A nanobody against the bacterial copper homeostasis protein CutC homolog

The starting design was a nanobody of 121 residues that sat across two helix ends and the neighboring loops of a bacterial CutC homolog. Every structure and effect on binding described here was computed rather than measured.

Target sequence: MKLEVCCYSAESALIAEKSGANRIELCDNFLEGGTTPSYSTIEFTVKNLKIPVNVIIRPRGGDFLYSEIEYQIIKRDILQAKKLGANGVVTGFLKSNGEIDFRRTEEVVGLAKPMEVTFHRAFDMCKIRCWLYRN

Starting nanobody: QVQLVESGGGLVQAGGSLRLSCAASGFTGEIRNAYWYRQAPGKEREWVAAIFRSGGETRYADSVKGRFTISRDNAKNTVYLQMNSLKPEDTAVYYCNVIIWFDDGETGDYWGQGTQVTVSA

Computed backbone of the complex, before any changes:
């Protein structure tokens, strides 16, 4: 059985690996349902874990109706995650009618290759899977 | 100074095989991830294959799955692309791209200069 754990810090990701996680989803900003971790958080986590690390790419909480500026930021953050050696990214794009924005999604899937891309309307499910140990 | 040296390209008939190599040198550290990309004339550069150090996972573009194999030799800091059952549509400049973890704690993303692969009918 493979276990994916949603983690909101590099330290919790290390604990999750030690506790038997098979893959982690790295986030920041628990209270907003997960946003893009800092460059250094991604780099440290990817470098210090042996298991695959997938990174949330989400510049803010709230909806998935991003402005053009926000979309450019998302694309740049995806490229940074790739340059740091992440195994995948988690992102999502909607239109105002609530349907998937397939044009942005297709562009991002191509941009992220070879990283896997997970479309994320279900951020709440990722929170449920997070295991955190504290000393 | 990091240097990537690609080799193994050339002209081959359809159905043939080539093995590309990408040797990395000039650093202290290790290759974290390695990728092969290709660019055909007049087309955008496209990803072809990946090998991830964490977990040992490999991934392939659908167009090459089952025909191409990426591998690595960590002792030689060398990445390979074995290309079998080559088709004319595989004709492109092939680029090696590596993510290097340096011993001083830095991470770098490096590209080779490319090697030409030409597959004749």
């Amino acid at each position: 059985m493979k276990l994916e754990v949603c983690c909101y810090s590099a330290e919790s990701a290390l604990i999750a690996e030690k506790s038997g996680a098979n893959r982690i989803e790295l986030c920041d900003n628990f209270l907003e349902g997960g946003t893009t971790p800092s460059y250094s958080t991604i780099e440290f986590t990817v470098k210090n874990l042996k298991i695959p690390v997938n990174v949330i790419i989400r510049p803010r909480g709230g909806d998935f109706l991003y402005s053009e500026i926000e979309y450019q930021i998302i694309k740049r953050d995806i490229l940074q995650a790739k340059k740091l050696g992440a195994n995948g990214v988690v992102t999502g794009f909607l239109k105002s009618n609530g349907e998937i924005d397939f044009r942005r999604t297709e562009e991002v899937v191509g941009l992220a290759k070879p990283m896997e891309v997970t479309f994320h309307r279900a951020f709440d499910m990722c929170k449920i899977r997070c295991w955190l140990y504290r000393n | 100074q990091v240097q990537l040296v690609e080799s193994g390209g050339g002209l081959v008939q359809a159905g043939g095989s080539l093995r590309l190599s990408c040797a990395a040198s000039g650093f202290t550290g290790e290759i974290r991830n390695a990728y092969w990309y290709r660019q055909a004339p007049g087309k955008e550069r496209e990803w072809v294959a990946a090998i991830f150090r964490s977990g040992g996972e490999t991934r392939y573009a659908d167009s090459v799955k089952g025909r191409f194999t990426i591998s690595r030799d960590n002792a030689k800091n060398t990445v390979y692309l074995q290309m079998n059952s080559l088709k004319p549509e595989d004709t492109a400049v092939y680029y090696c791209n590596v993510i290097i973890w340096f011993d001083d704690g830095e991470t770098g993303d490096y590209w080779g200069q490319g090697t030409q692969v030409t597959v004749s009918a």

Residues are numbered sequentially along each chain, not by an antibody scheme. Binder Y35, W47, A50 and F52 gathered around target P114, while binder N33 hydrogen-bonded to the target backbone at G85, and binder R59 did so at N87 and P114. CDR3 covered the helices: I99 and D109 lay against target K83, W101 against target V46 and K47, and T107 hydrogen-bonded to target E43. This design was the first lead, and each mutant was built on the current lead and compared with it.

1. The first mutant was I99V+G105D, both in CDR3. Binder I99 had rested on target K83, and G105 had only grazed target E43 and K47. The mutant was predicted to perform like the current lead and was not kept. V99 touched target K83 and G85, and D105 made a salt bridge and a backbone hydrogen bond with target K47. An exposed ion pair may gain little over the same charges in water.

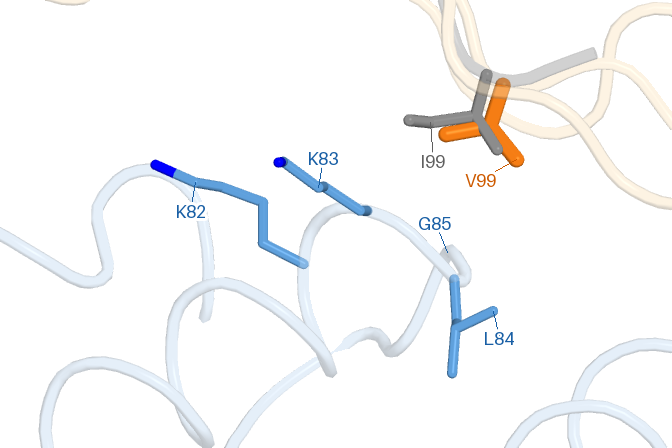
I99V beside target K82, K83, L84 and G85, with the old side chain gray, the new one orange and target residues blue. Here and below, any dashes link polar atoms that lie close in one sampled model; the discussion ignores those that don't recur across predictions.

2. Next came R32K+S54N, in CDR1 and CDR2. Binder R32 had brushed target V46, G85 and N87, and S54 had brushed target K50, I51, P52 and N87. Predicted binding was greatly enhanced, and this mutant became the current lead. K32 found no lasting partner, but N54 hydrogen-bonded to the target backbone at V46, L49 and I51, lay against K50 and I51, and bonded to N87 through its own backbone. Binder E57 and T107 gained hydrogen bonds to target N87 and K47, respectively. The asparagine amide plausibly satisfied backbone groups exposed at the helix end, though the two substitutions were not separated here.

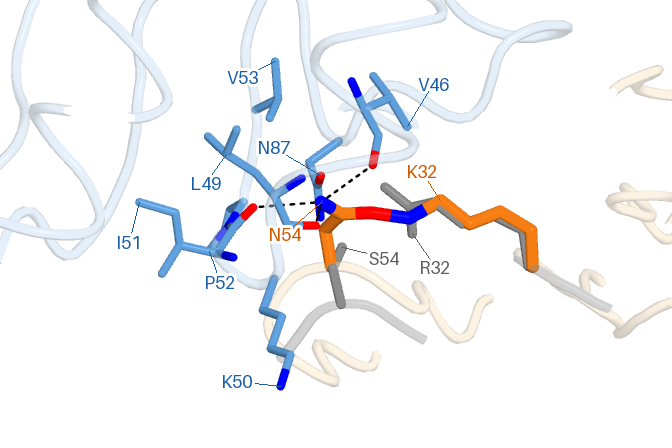
S54N and R32K with target V46, L49, K50, I51 and N87.

3. R59Q+I99T replaced the binder arginine that bonded to the backbone of target N87 and P114, and the isoleucine against target K83. For predicted binding, the pair was very harmful. The mutant could not be placed reliably on the target. Glutamine's shorter reach or threonine's polarity could have been responsible.

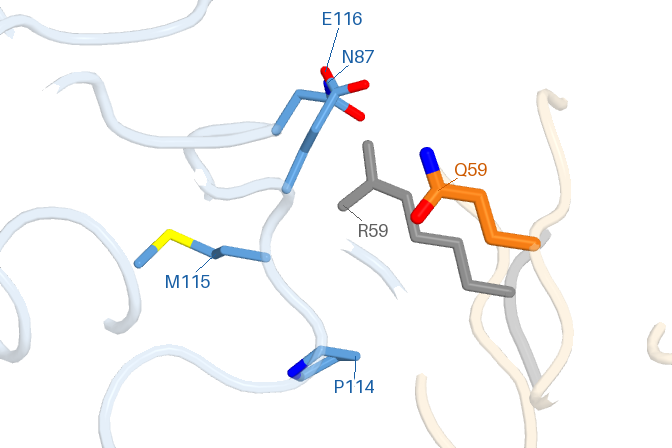
R59Q near target N87, P114, M115 and E116.

4. N54I exchanged the binder amide that bonded to target V46, L49 and I51 for a branched hydrocarbon. In silico, it lowered affinity sharply. I54 held no persistent contact, binder G55 lost its backbone hydrogen bond to target K50, and binder E57 left target N87 and came near the like-charged E116. Isoleucine's side chain cannot donate hydrogen bonds, which probably left the loop unanchored.

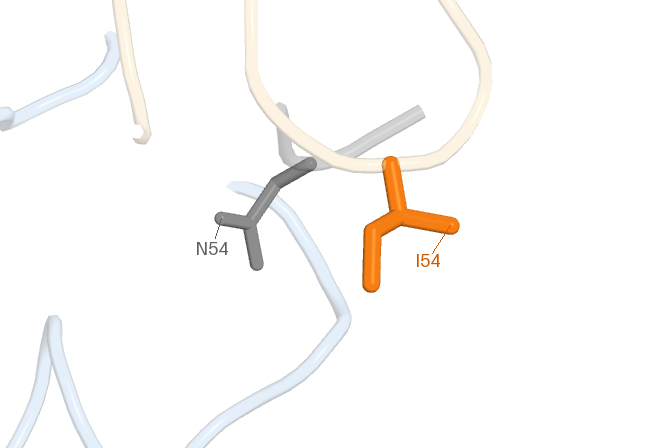
N54I, with the old binder laid onto the new pose and no target residue close enough to be drawn.

5. N54T put a small hydroxyl-bearing side chain in place of the same amide. Once it was introduced, the modelled interaction weakened greatly. T54 only leaned on target K50, and the bonds from binder G55 and E57 were again lost. Polarity alone seemed insufficient, perhaps because threonine could not reach as far.

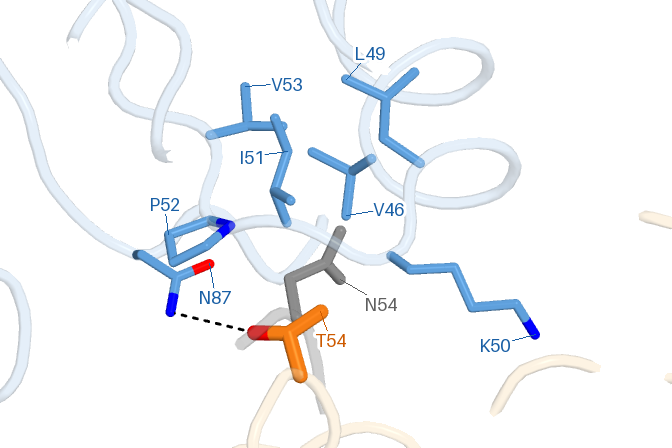
N54T with target V46, L49, K50, I51 and N87.

6. N54H+I99L altered both the binder's link to the target backbone around L49 and its contact with target K83. This mutant was predicted to fall far short of the current lead. No dependable pose emerged, so contacts could not explain the result or divide it between the substitutions.

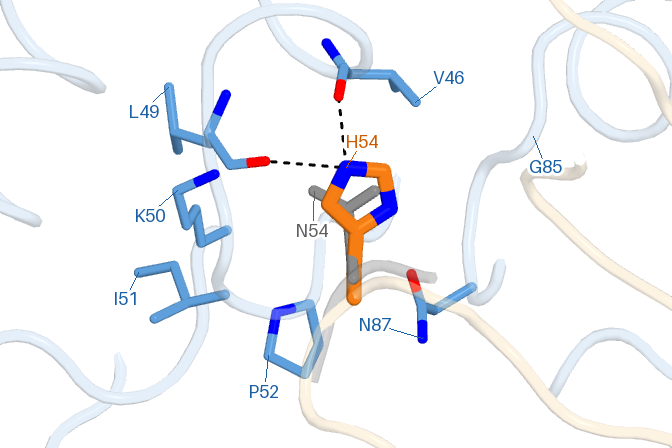
N54H with target V46, L49, K50, I51 and N87.

7. Y35T+N54E changed the binder tyrosine against target P114 along with the backbone-binding asparagine. Predicted binding was diminished. T35 still touched target P114, but E54 merely lay against target K50, and binder G55 and E57 lost their hydrogen bonds. Binder K32 and E106 picked up contacts with target G85 and K47, respectively. A carboxylate cannot donate to backbone carbonyls, a likely handicap, although the smaller residue at 35 may also have mattered.

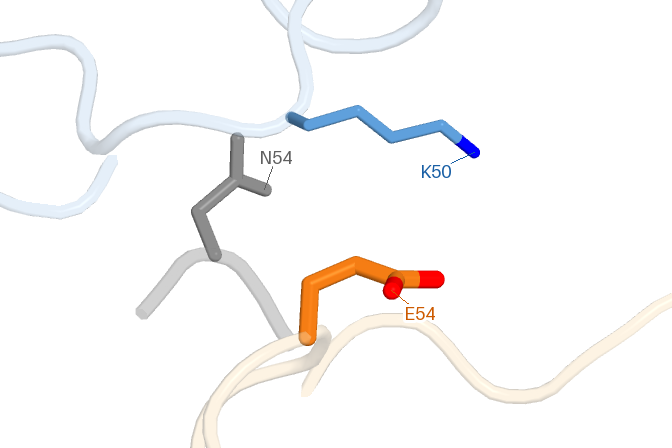
N54E near target K50, with the old binder laid onto the new pose.

8. In K32R+W101F, the binder lysine had lacked a regular partner, and the tryptophan had covered target V46 and K47. The pair was beneficial for predicted binding and gave the new current lead. R32 hydrogen-bonded to the backbone of target V46, F101 kept only the contact with target K47, and binder T107 lost its bond to K47. The smaller ring may have left room near V46, but neither substitution could be credited alone.

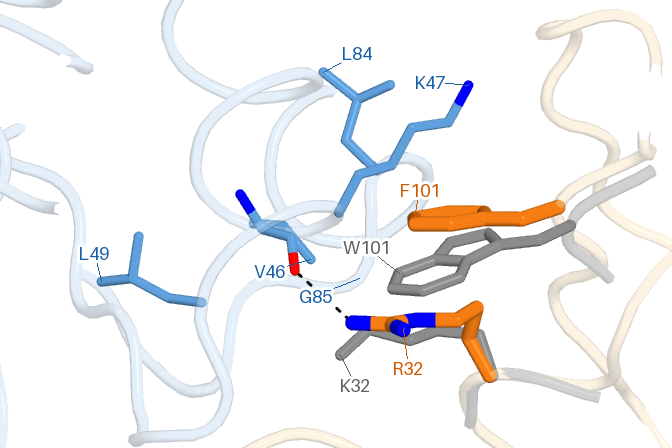
W101F and K32R with target V46, K47, L49, L84 and G85.

9. G55A added a methyl group to the CDR2 glycine whose backbone bonded to that of target K50. The computed affinity fell. A55 no longer engaged the target, and neighboring N54 lost its bonds to the backbone of target V46 and L49 while changing how it bonded to N87. The loop probably needed a backbone shape or a close approach that glycine allows.

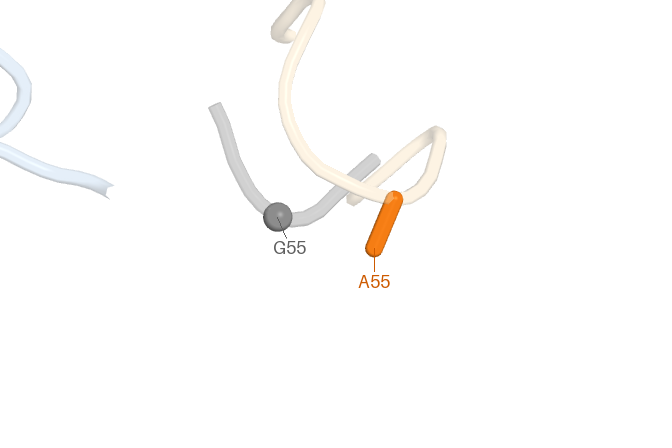
G55A, with the old binder laid onto the new pose and no target residue near enough to show.

10. R32G removed the binder side chain that bonded to the backbone of target V46. With it introduced, the predicted interaction strengthened, and the mutant became the current lead. G32 made no lasting contact, but binder R53 now hydrogen-bonded to the backbone of target V46 and K47 and lay along K47. Binder E57 lost its bond to target N87. The two arginines may have competed for one helix end, so that removing R32 let R53 settle in.

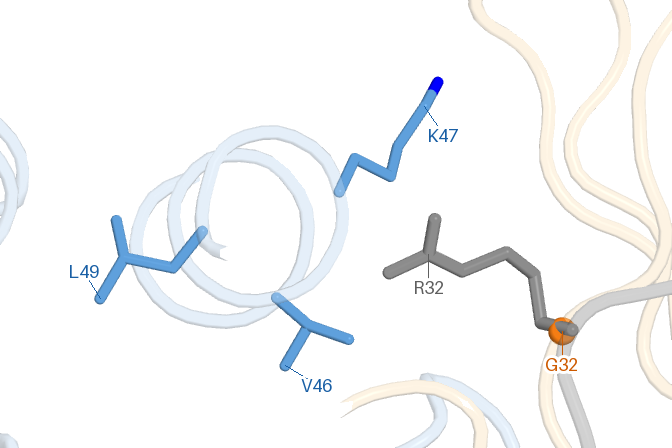
R32G near target V46, K47 and L49.

11. F52W+T107R enlarged two binder residues: F52 had lain on target N87 and P114, and T107 had bonded to target E43 and touched L84. The mutant was predicted to underperform the current lead. W52 added a hydrogen bond to the backbone of target A86 and a contact with M115, while R107 left target E43 for the backbone of K83 and L84. However, binder N33, R53 and I99 lost their packing against target G85, K47 and K83, respectively. The extra bulk may have bought local contacts at the expense of the wider fit.

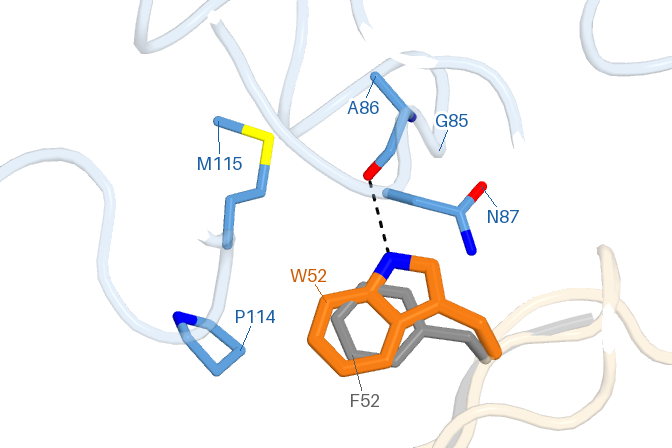
F52W with target G85, A86, N87, P114 and M115.

12. F52I+N54S replaced the binder ring on target N87 and P114 and the amide bonded to target V46, L49 and I51. Modelled binding was severely diminished. No trustworthy pose was found, leaving the share of each substitution unknown.

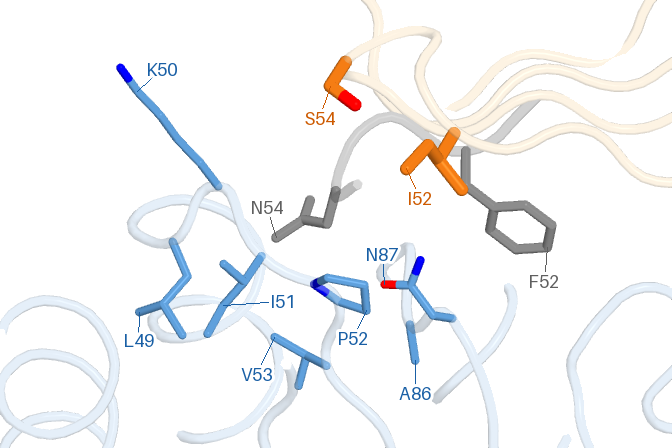
N54S and F52I laid onto the earlier design's pose, with target L49, K50, I51, A86 and N87.

13. F52L alone swapped that ring, seated on target N87 and P114, for an aliphatic side chain. For predicted binding, it was highly detrimental. L52 only skimmed target N87 and no longer touched P114. Binder N54 lost its bonds to target V46 and N87, and G55 its bond to target K50. A flat aromatic face suits proline, and here it probably also held CDR2 in register.

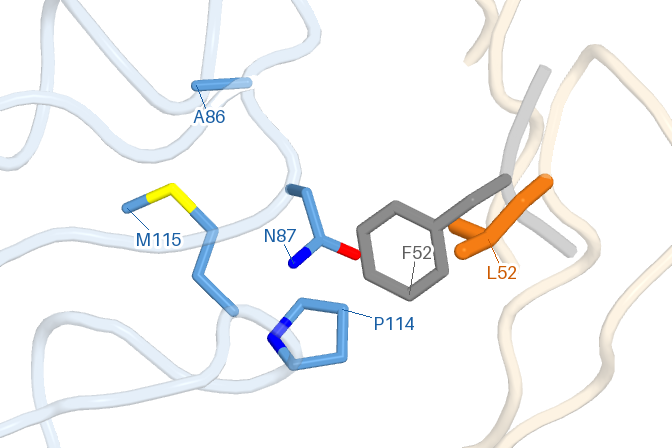
F52L with target A86, N87, P114 and M115.

14. N54H, this time on its own, put an imidazole where the binder amide had bonded to target V46, L49 and I51. In silico, affinity dropped steeply. H54 just rested on target K50, and binder G55 lost its bond to that residue. Histidine can donate hydrogen bonds, but its ring apparently could not match the amide's geometry.

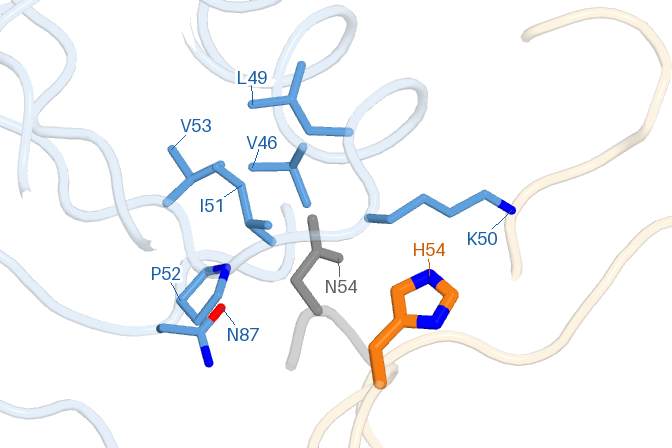
N54H with target V46, L49, K50, I51 and P52.

15. N54W+G105Y placed large aromatics at that asparagine and at the CDR3 glycine whose backbone bonded to target K47. Once they were introduced, the predicted interaction weakened drastically. W54 spread over target K50, I51, P52 and N87 without hydrogen bonds, and Y105 hardly reached target E43 and K47. Binder R53 lost its packing on target K47, and G55 its bond to target K50. Covering surface seemed a poor replacement for pairing with backbone, though either substitution could have contributed.

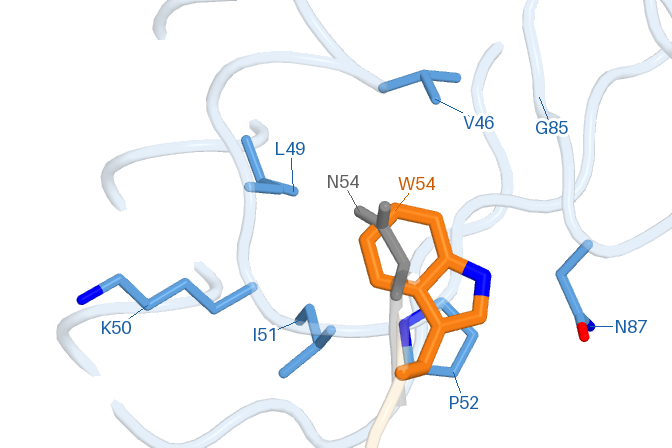
N54W with target K50, I51, P52 and N87.

16. R53H+F101I changed two binder residues lying against target K47; R53 had also bonded to the target backbone at V46, K47 and L49. The mutant was predicted to do far worse than the current lead. I101 still touched target K47, but H53 made only a glancing contact with target K50. The loss of arginine's long, multiply donating side chain was a plausible cause, but it was not tested separately.

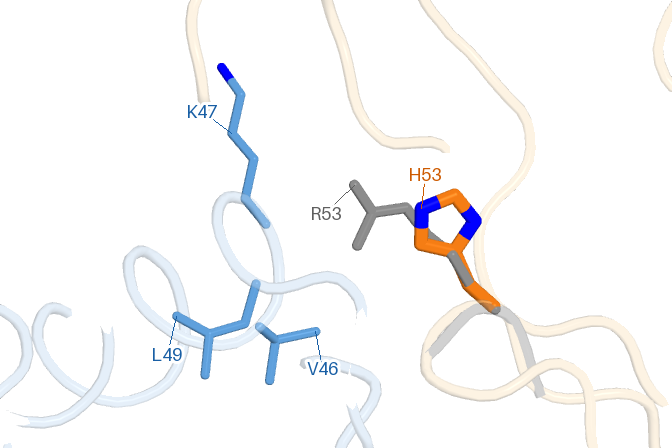
R53H near target V46, K47 and L49.

17. N54S+F101W restored two starting residues, replacing the binder's backbone-binding amide and its phenyl ring on target K47. Predicted binding was greatly reduced. S54 only brushed target K50, I51, P52 and N87. W101 again covered target V46 and K47, while binder R53 lost its bond and packing to K47. Serine was probably too short, and tryptophan may have crowded R53.

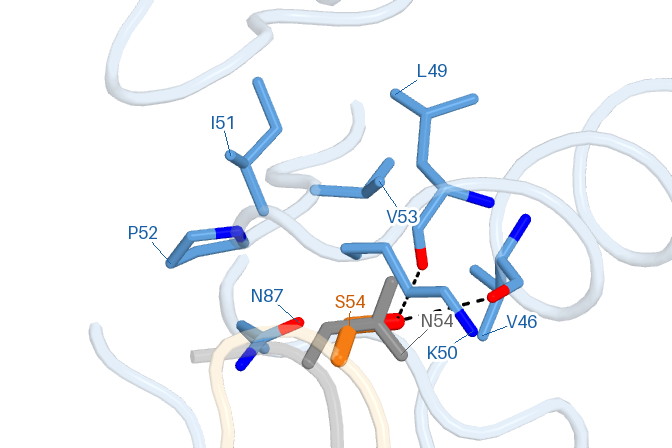
N54S with target V46, L49, K50, I51 and N87.

18. G55V put a branched side chain on the binder glycine paired with the backbone of target K50. It was very harmful to computed binding. V55 made no sustained contact, binder N54 lost its bonds to target V46 and L49, and binder R53 no longer lay along target K47. As with alanine, a side chain here seemed to displace the loop.

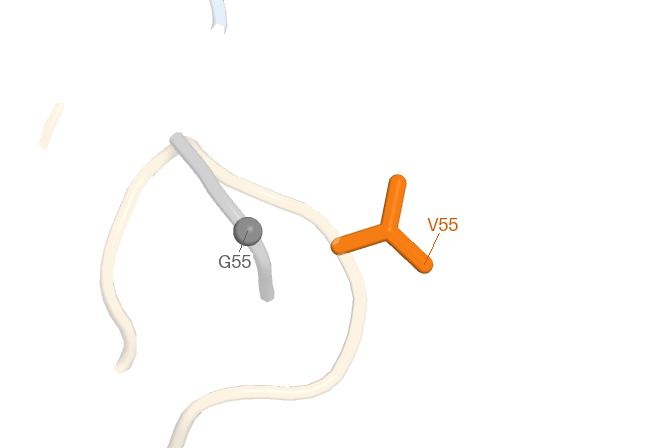
G55V, with the old binder laid onto the new pose and no target residue within drawing range.

The best design overall was the mutant from step 10, carrying R32G+S54N+W101F relative to the start. It was predicted to bind far better than the starting design, with a confidently modelled interface.

Final nanobody: QVQLVESGGGLVQAGGSLRLSCAASGFTGEIGNAYWYRQAPGKEREWVAAIFRNGGETRYADSVKGRFTISRDNAKNTVYLQMNSLKPEDTAVYYCNVIIFFDDGETGDYWGQGTQVTVSA

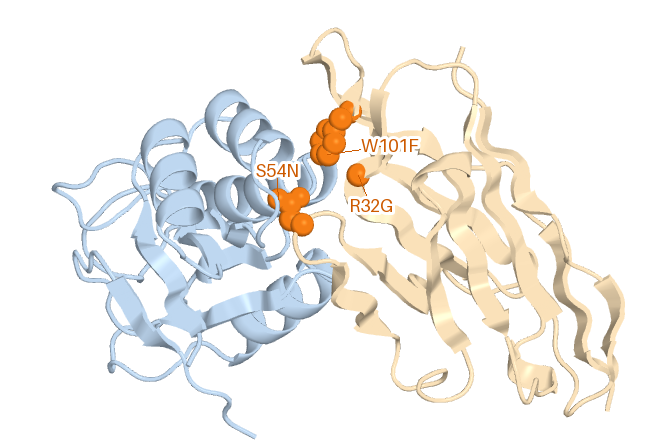
The whole final complex, with the target pale blue, the binder pale orange and the side chains that differ from the start as orange spheres.

The predictions favored a binder that paired with the target's exposed backbone from V46 to I51. CDR2 did this with a long donor, arginine, at 53, an asparagine amide at 54, and glycine at 55 for a backbone bond to target K50. Every replacement at 54 and 55 fared worse, whether alone or in a pair. Nearby, the predictions preferred glycine to arginine at binder position 32, apparently to make room for R53.

The other anchor was target P114, where the predictions favored phenylalanine at binder position 52, surrounded by Y35, W47 and A50, with R59 reaching the target backbone. In CDR3, the best design had F101 against target K47, I99 against K83 and T107 bonded to E43, although these positions were only varied in paired substitutions. The changes to avoid, by these predictions, were a side chain at 55, any of the tested alternatives to the amide at 54, an aliphatic residue at 52, and added bulk that gained a local contact while loosening its neighbors.